RatA presents this antibody Fv with a mixed surface: greasy strand and helix side chains lie among several arginines and a lysine. A binder has to cover the nonpolar area closely while giving the positive charges suitable partners. No binding was measured at any point; both the structures and the effects described here were computed by a structure prediction model. Residues are numbered sequentially along each chain, with H: and L: marking the binder's heavy and light chains; residues without a prefix belong to RatA.

Target, RatA: MPTHAEQRVLPYEPQKLFDLVADVGRYPEFLPWCIAARVRRRESDGRRIVADLVIGFKMIRERFTSRVDLYPDTGEIHVEYVEGPFKYLNNTWQFIEHPEGCLIDFYVDFEFRSRFLQKMIQPLFNEAVRRMVAAFEARARELYG

Starting Fv, VH then VL: VH: QVQLVQSGAEVKKPGSSVKVSCKASGGSIIKGPVSWVRQAPGQGLEWMGWIAPMLGLTNYAQKFQGRVIITADESSNTAYMELNSLKSEDTAVYYCAKDLYILIDPSDIDRVEYSEIWGQGTMVTVSS VL: DIVLTQTPLSLPVSLGDQASISCRSSQSLVADNGNTFLHWYLQKPGQSPKLLIYKVSNRASGVPDRFSGSGSGTDFTLKISRVEAEDLGVYFCSQSLQGGTTTFGAGTKLELK

Predicted structure:
Amino acid sequence: MPTHAEQRVLPYEPQKLFDLVADVGRYPEFLPWCIAARVRRRESDGRRIVADLVIGFKMIRERFTSRVDLYPDTGEIHVEYVEGPFKYLNNTWQFIEHPEGCLIDFYVDFEFRSRFLQKMIQPLFNEAVRRMVAAFEARARELYG
Amino acid sequence: QVQLVQSGAEVKKPGSSVKVSCKASGGSIIKGPVSWVRQAPGQGLEWMGWIAPMLGLTNYAQKFQGRVIITADESSNTAYMELNSLKSEDTAVYYCAKDLYILIDPSDIDRVEYSEIWGQGTMVTVSS
Amino acid sequence: DIVLTQTPLSLPVSLGDQASISCRSSQSLVADNGNTFLHWYLQKPGQSPKLLIYKVSNRASGVPDRFSGSGSGTDFTLKISRVEAEDLGVYFCSQSLQGGTTTFGAGTKLELK
Repeated sequence: MPTHAEQRVLPYEPQKLFDLVADVGRYPEFLPWCIAARVRRRESDGRRIVADLVIGFKMIRERFTSRVDLYPDTGEIHVEYVEGPFKYLNNTWQFIEHPEGCLIDFYVDFEFRSRFLQKMIQPLFNEAVRRMVAAFEARARELYG
Repeated sequence: QVQLVQSGAEVKKPGSSVKVSCKASGGSIIKGPVSWVRQAPGQGLEWMGWIAPMLGLTNYAQKFQGRVIITADESSNTAYMELNSLKSEDTAVYYCAKDLYILIDPSDIDRVEYSEIWGQGTMVTVSS
Repeated sequence: DIVLTQTPLSLPVSLGDQASISCRSSQSLVADNGNTFLHWYLQKPGQSPKLLIYKVSNRASGVPDRFSGSGSGTDFTLKISRVEAEDLGVYFCSQSLQGGTTTFGAGTKLELK
């Protein structure tokens, strides 16, 4: 059960960080392991995104489809697995007002269907997720100051 | 367009260490893994290990575990391979190599090709 | 440990010939996601290696279509339909099945008769 939960305080308004994470189509610009991303469609008046991502590591390339539910009123983003190499994937973001800006509450839990892929990811999972969160932080600094 | 340029040839004494650099241009050294491969004179290729800087992960071949340290520095856009406790058997050309993914058709997210970019090699001679 | 055995070790040719190089693995290179992690490299005299074919049959970017790869779980072939002078050098097969580690075959030298 590879589960990761992380909290981080960043000096930006919650809405700015919410918008950054919600802009899935731009992930290849700053997530180096993300080769390509496509917003397939938007549903529910823009509150739900169906997106495809291609990720790569050495000669391993995987594509998956996620459903991203946006809850701007509560500052939440929920990501659920639709199709791809996973047995299951659940990911949530919450952006909470904080005296120093925004508290990001991040959670992810997934397992690959393939034992080959799971073996590749298992020893690096927590560090990979921390590095992904750091990439979003660096992107925020690039965009907002 | 991505290029890897390695540091120059070195002559080392047994028991010392060598640190070979691999500088990227036209792309970022930390985006994707960097591998190190060596080739002794007249012999085949031998994989030493790789680093995935954005994942914080290194993976070393068992033969080199404990003697090799592979690192990457984003600010200088350079990867390094350090080999300790050198022996005459470590005389070889040392190569760095970097993975590259290319999206061939922007309208088809699945049309992605894989390629590798190799440095020019660094001769390390260990004189006994 | 996965062992790759290349044959022949030396392959004399005339320009314009077809050439065929074999690589056999001691174990299946098929992962449980269906991918087969067998690759081919060319090292020209005095140069660094270059990736030609990855995952059995996919040509790397910029590799001419006279190069083709084929094979199954343990037996693999690289073919050159019409050998050109720039194709001379040493060909290595490699595998990357186990956790991103890499093993190379001993090499096949393609040289003029």

In the starting model, the heavy chain did most of the work. In CDR-H3, H:Y101 packed on I35, G56, K58 and R61 and its side chain hydrogen-bonded to the backbone of K58 and I60. H:I109 filled a pocket lined by A36, A37, R38, D52 and V54, and H:D110 formed a salt bridge with R63. CDR-H2 covered F57, and light-chain residues L:F37 and L:H39 reached M59. Each variant below was compared with the template, the best design up to that point.

The first variant combined H:L103S in CDR-H3 with L:S96Y in CDR-L3, and was predicted to destabilize the complex. H:L103 had packed on A36, whereas the serine only grazed I35. L:Y96 gained packing on K58, but the backbone hydrogen bond from H:D110 to R61 was lost. The small polar serine probably covered the nonpolar patch less well, though the pair was not separated. The starting design remained the template.

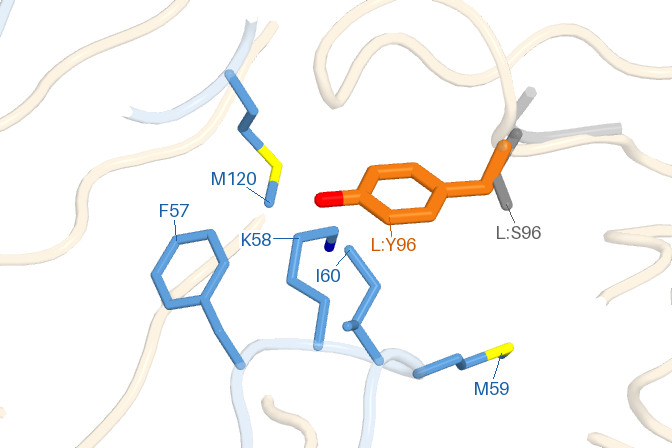
The L:S96Y substitution, with the old side chain in gray, the new one in orange and RatA residues, including K58, M59 and M120, in blue. Here and below, any dashes link polar atoms that lie close in one sampled model; the text follows the consensus of the predictions, so the two can differ.

It was H:G56N in CDR-H2 and H:D99I in CDR-H3 that were evaluated next, and the resulting binder was predicted to be looser than the template. H:N56 packed on E127, and H:I99 packed on K58 and M59, where the aspartate had made only marginal contact with K58. H:Y114, however, lost its packing on K58. Isoleucine cannot pair with the lysine's charge, which may have contributed. The template was unchanged.

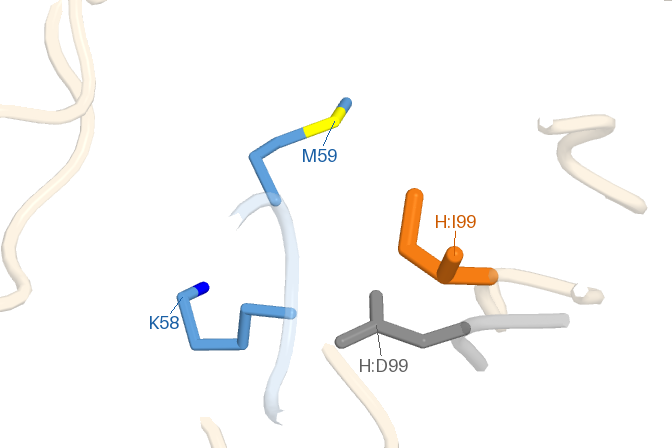
The H:D99I substitution beside K58 and M59.

Relative to the template, H:I109L with L:F37R was predicted to disfavor complex formation strongly. H:I109 had occupied the A36–V54 pocket, and L:F37 in CDR-L1 had packed on M59, I60 and F116. The model gave no reliable placement for the variant, so its new contacts cannot be read. Putting a charged arginine in place of an aromatic ring on a nonpolar patch is a plausible cause, but the leucine cannot be excluded. The template was kept.

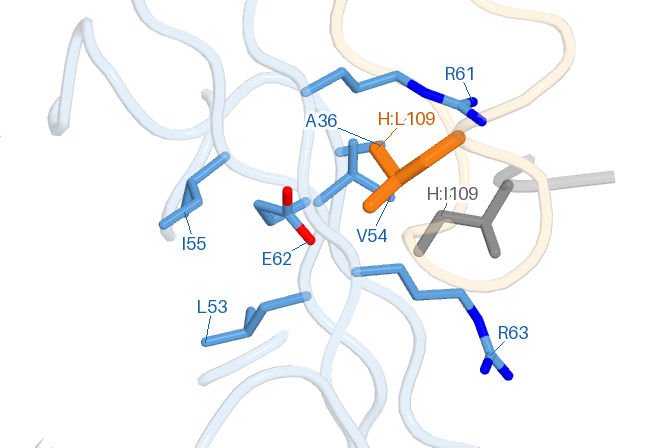
The H:I109L variant laid onto the earlier design's pose, near A36, V54, R61 and R63.

The variant carrying H:P53S in CDR-H2 and L:G100F in CDR-L3, modelled in complex with RatA, was seemingly a stronger binder. H:P53 had made a backbone hydrogen bond to R131, which the serine reduced to slight contact. L:G100 had only brushed K58 and M120, while L:F100 packed on F57, K58, I60 and M120. The added aromatic surface probably helped, although the test did not separate it from the serine. Both substitutions were carried forward in the new template.

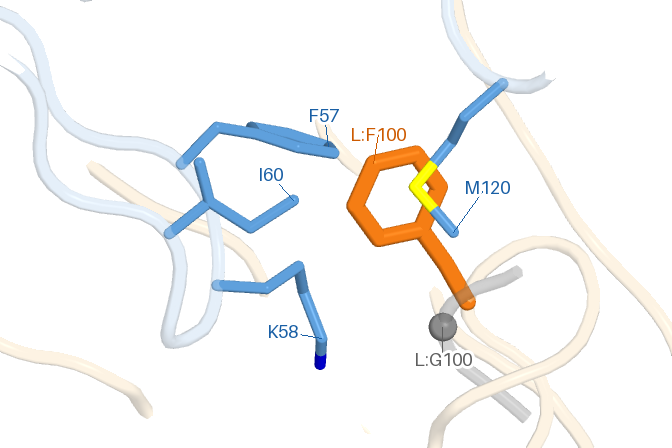
The L:G100F substitution among F57, K58, I60 and M120.

With L:D32W in CDR-L1, the binder's predicted affinity slipped. In the template, L:D32 formed a salt bridge with R115 and hydrogen bonds to S114 and to the backbone of R115 and F116. The tryptophan instead packed on I60, S114, F116 and L117 and hydrogen-bonded to E62, while L:F100 lost its packing on K58. The likeliest cost was the negative charge facing R115, which the extra aromatic contact did not repay. The template stood.

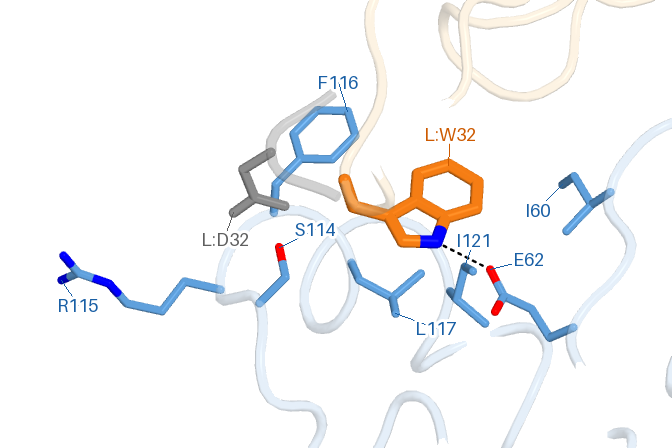
The L:D32W substitution near I60, E62, R115, F116 and L117.

The predicted outcome of H:D110P with H:V112L, both in CDR-H3, was a severely destabilized complex. H:D110 had formed a salt bridge with R63, and H:V112 had packed on I35 and R61. No trustworthy pose emerged for the variant. Proline cannot carry the aspartate's charge, a probable factor, but the effect of leucine was not isolated. The template was retained.

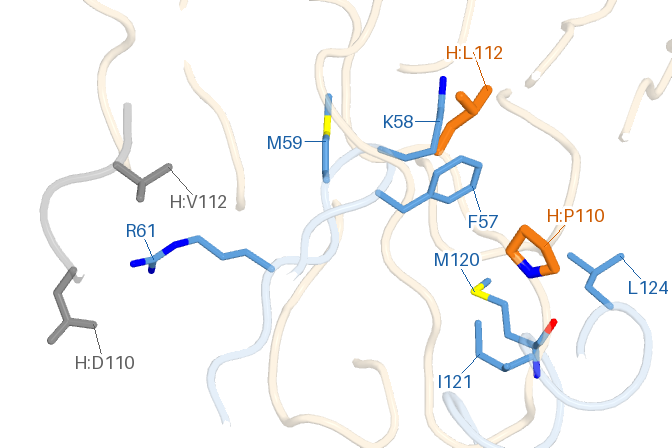
The H:D110P and H:V112L variant laid onto the earlier design's pose, near K58, M59, R61 and M120.

It was H:L55E in CDR-H2 that was evaluated next, and the resulting binder was predicted to be about as tight as the template. H:L55 had packed on W33 and F57. H:E55 lost that packing but made a backbone hydrogen bond to R131, and H:L57 gained packing on E127. These gains may have offset the lost nonpolar contact. The substitution was not carried forward.

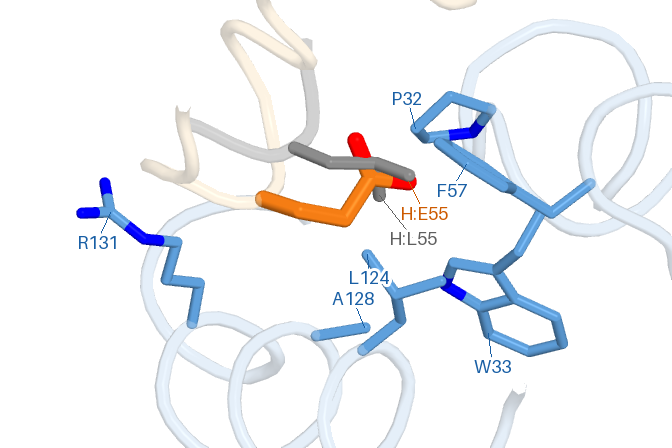
The H:L55E substitution near W33, F57, A128 and R131.

Relative to the template, H:P33G in CDR-H1 with H:Y101F in CDR-H3 was predicted to disfavor the complex strongly. H:P33 had packed on F57 and K58; H:Y101 had packed on I35, G56 and R61, with a side-chain hydrogen bond to the backbone of K58. The variant's placement was too uncertain to show what replaced them. Phenylalanine lacks the tyrosine hydroxyl, so loss of that hydrogen bond may have mattered, but the glycine could also be responsible. The template remained in place.

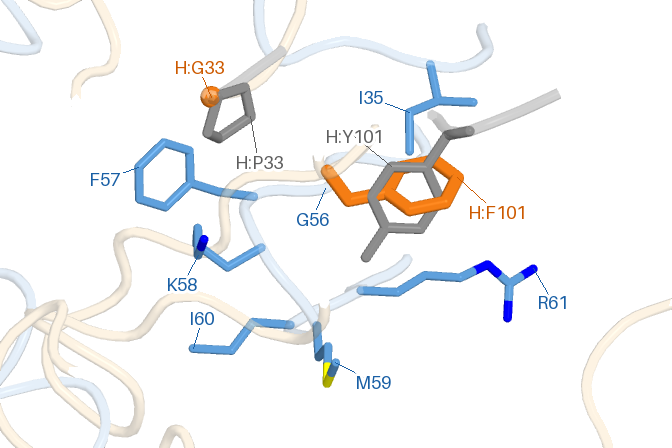
The H:P33G and H:Y101F variant laid onto the earlier design's pose, near I35, F57, K58 and R61.

The variant with H:I109V and H:D110P, modelled in complex with RatA, was seemingly a much weaker binder. H:I109 had packed on A36, R38, D52 and V54, and H:D110 had paired with R63. Again the model offered no dependable pose. The loss of charge opposite R63 is a reasonable suspect, since H:D110P also featured in the earlier failure with H:V112L, yet neither test isolated it. The template did not change.

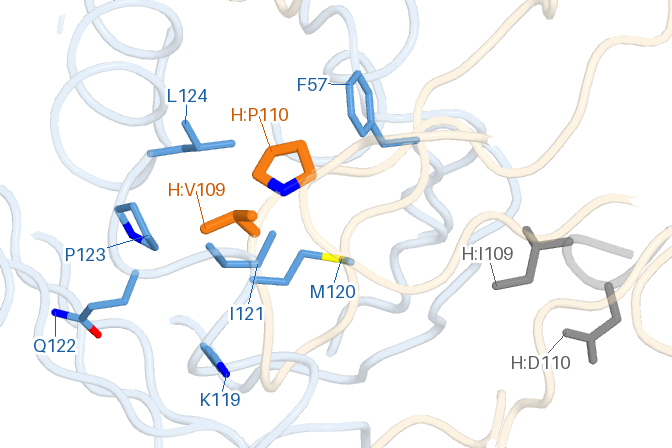
The H:I109V and H:D110P variant laid onto the earlier design's pose, near F57, M120, I121 and L124.

With L:F100Q, the binder's predicted affinity fell sharply. The phenylalanine's packing on F57, K58, I60 and M120 disappeared, and the glutamine held no lasting contact with RatA. The salt bridge between H:D99 and K58 was also lost, although H:D99 gained a side-chain hydrogen bond to the backbone of K58. A polar, nonaromatic side chain was probably a poor substitute for the ring on this largely nonpolar patch. L:F100 stayed in the template.

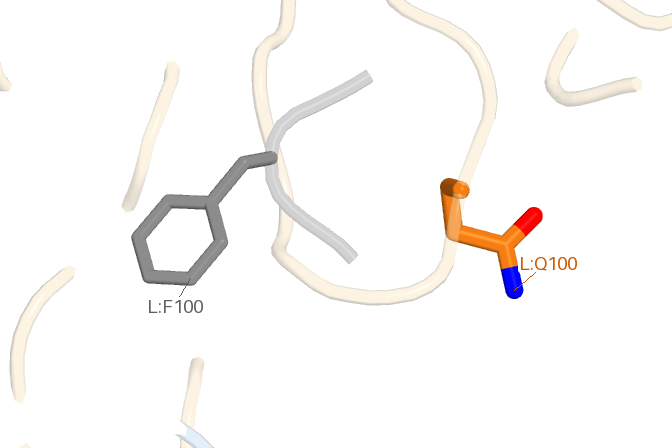
The L:F100Q substitution, with the old binder laid onto the new pose and no RatA residue close enough to be drawn.

The predicted outcome of H:M54F in CDR-H2 was a stabilized complex. H:M54 had packed only on P32; H:F54 packed on P32, W33 and F57. Nearby, the side chain of H:K31 gained a hydrogen bond to the backbone of P28. The aromatic ring probably suited this aromatic, nonpolar corner better than methionine did. H:F54 joined H:S53 and L:F100 in the new template.

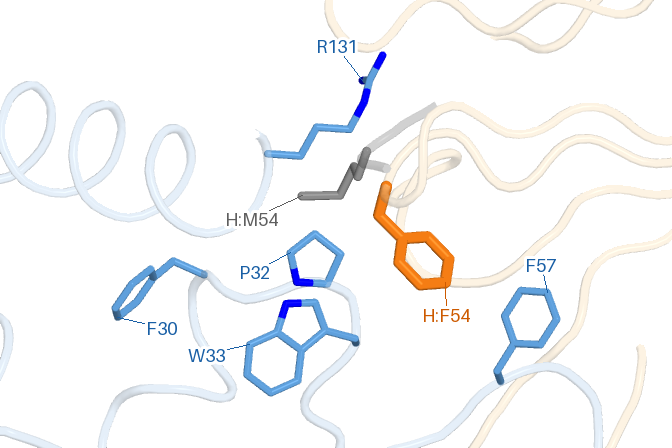
The H:M54F substitution near P32, W33, F57 and R131.

It was H:I104V in CDR-H3 and L:L97F in CDR-L3 that were evaluated next, and the resulting binder was predicted to be far looser than the template. H:I104 had no lasting contact with RatA, and L:L97 only skimmed F116. The new pose was unreliable, and the earlier contacts do not explain so large a loss. The template was unaltered.

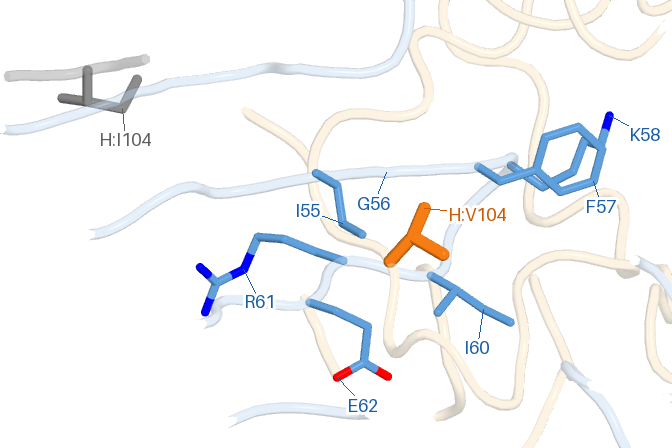
The H:I104V variant laid onto the earlier design's pose, near I55, F57, K58 and R61.

Relative to the template, L:N33Y with L:H39F, both in CDR-L1, was predicted to disfavor the complex strongly. L:N33 had packed on F116, but L:Y33 packed on S114; L:H39 and its phenylalanine replacement both packed on M59. L:A31 lost F116, and the side chain of L:K55 lost its hydrogen bond to the backbone of M59. The bulkier tyrosine may have disturbed the loop, though the pair was not resolved. The template was kept.

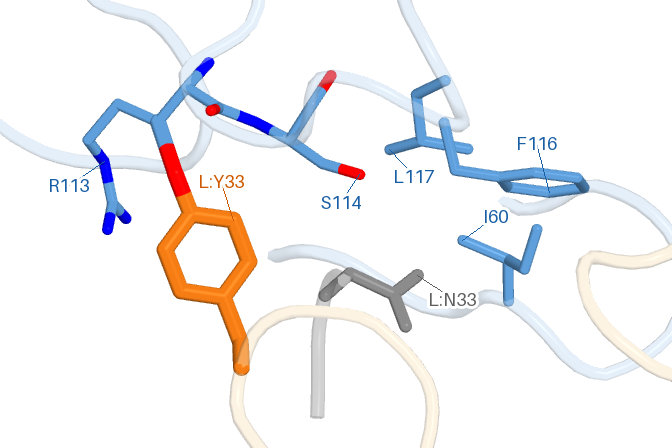
The L:N33Y substitution near I60, S114, F116 and L117.

The H:Y114E variant in CDR-H3, modelled in complex with RatA, was seemingly a much weaker binder. H:Y114 had packed on K58 and M59, whereas H:E114 kept only M59. L:N33 gained a hydrogen bond to E62. Loss of the aromatic ring probably outweighed that gain, and no salt bridge to K58 appeared. Tyrosine was retained.

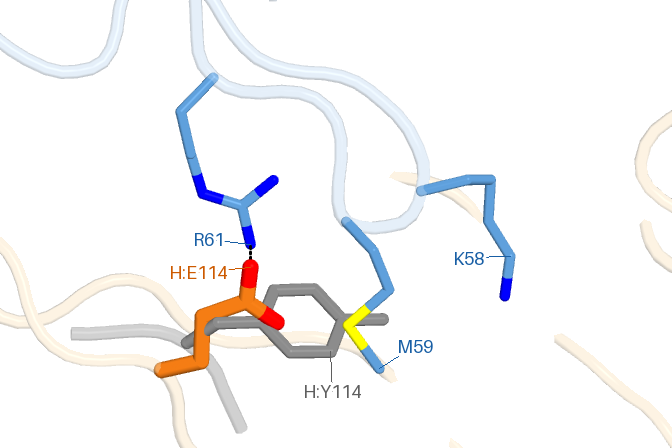
The H:Y114E substitution near K58, M59 and R61.

With L:V30L in CDR-L1, the binder's predicted affinity was essentially preserved. Neither side chain held a lasting contact with RatA, which fits the small effect of exchanging one nonpolar residue for another. The valine stayed.

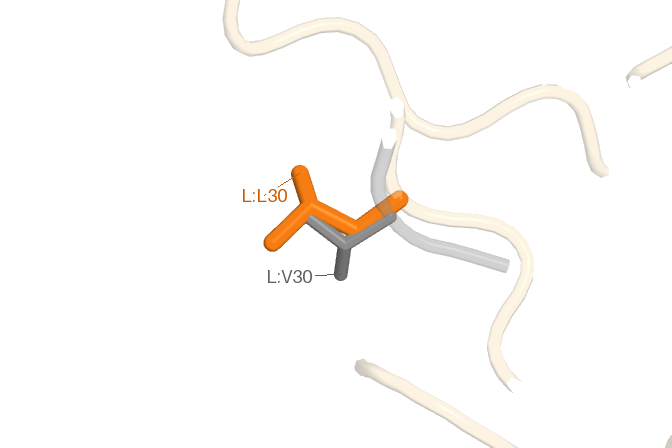
The L:V30L substitution, with no RatA residue close enough to be drawn.

The predicted outcome of H:D99M in CDR-H3 was a strongly destabilized complex. H:D99 had packed on K58 and formed a salt bridge with it; H:M99 packed on K58 and M59 instead. The side chain of L:K55 also lost its hydrogen bond to the backbone of M59. Methionine carries no charge to pair with the lysine, the likeliest reason. The aspartate was kept.

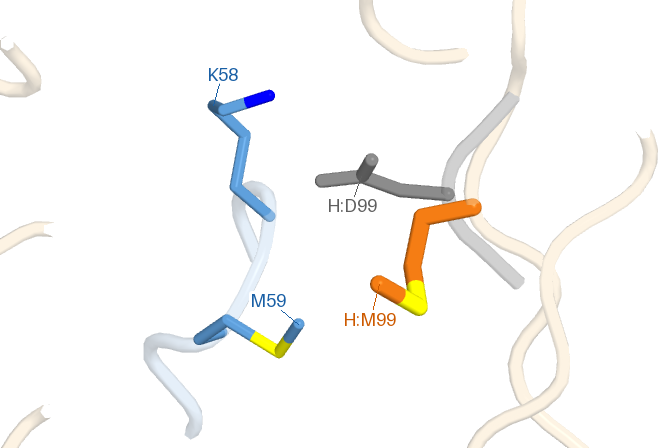
The H:D99M substitution beside K58 and M59.

It was H:Y101W that was evaluated last, and the resulting binder was predicted to be far looser than the template. H:Y101 had packed on I35 and G56, with side-chain hydrogen bonds to the backbone of F57, K58 and I60. The tryptophan variant had no reliable pose. Tryptophan is larger and lacks the tyrosine hydroxyl, so those hydrogen bonds were probably hard to replace. The template therefore stood as the overall best: the starting Fv with H:P53S, H:M54F and L:G100F.

Final Fv, VH then VL: VH: QVQLVQSGAEVKKPGSSVKVSCKASGGSIIKGPVSWVRQAPGQGLEWMGWIASFLGLTNYAQKFQGRVIITADESSNTAYMELNSLKSEDTAVYYCAKDLYILIDPSDIDRVEYSEIWGQGTMVTVSS VL: DIVLTQTPLSLPVSLGDQASISCRSSQSLVADNGNTFLHWYLQKPGQSPKLLIYKVSNRASGVPDRFSGSGSGTDFTLKISRVEAEDLGVYFCSQSLQGFTTTFGAGTKLELK

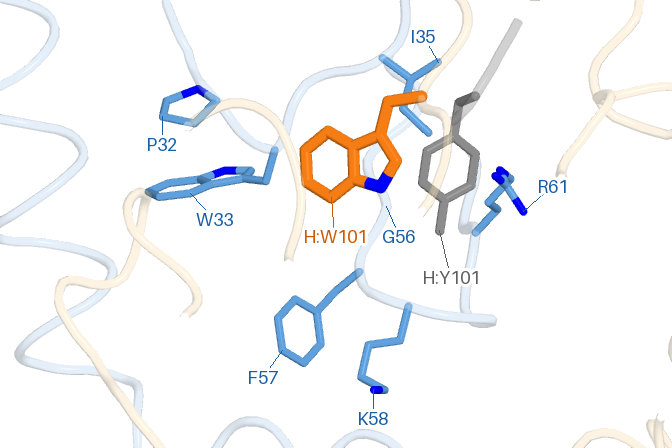
The H:Y101W substitution near W33, I35, F57, K58 and R61.



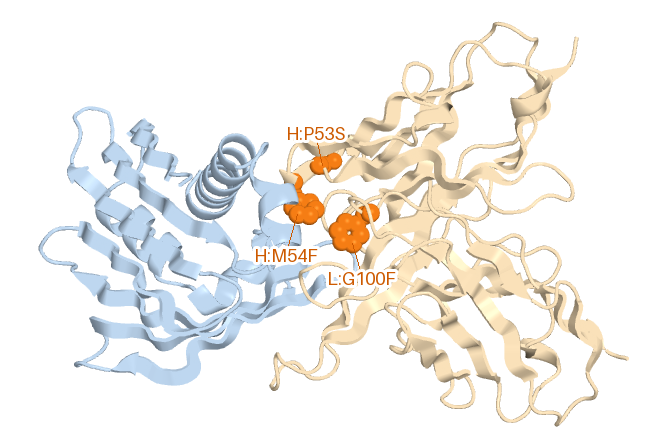
The whole final complex, with RatA in pale blue, the binder in pale orange and the side chains that differ from the start as orange spheres.

The final design was predicted to bind better than the start, with moderate confidence in its interface. For this site, the predictions favor aromatic side chains at two places: H:54, against P32, W33 and F57, and L:100, against F57, K58, I60, F116 and M120. Glutamine at L:100 was strongly disfavored. They also favor tyrosine at H:101, where both packing and a hydroxyl appear useful, and at H:114, where glutamate fared badly.

Acidic side chains appear to suit the basic residues: H:D99 opposite K58, and L:D32 near R115. Nonpolar or aromatic replacements there gained packing but were predicted to bind less well, although H:D99I was tested only alongside H:G56N. H:D110 probably plays a similar role opposite R63, since both variants with proline there failed, each with a second substitution. Nonpolar residues at H:103, H:109 and L:37 fit their greasy surroundings, but changes at these positions were tested only in pairs, so their individual importance remains uncertain.

Not every position was sensitive. H:55 accepted glutamate and L:30 accepted leucine with little predicted change. The predictions advise against removing charges that face K58 or R115, or giving up aromatic cover around F57 and K58. New contacts alone were a poor guide: several variants gained them and were still predicted to bind less well.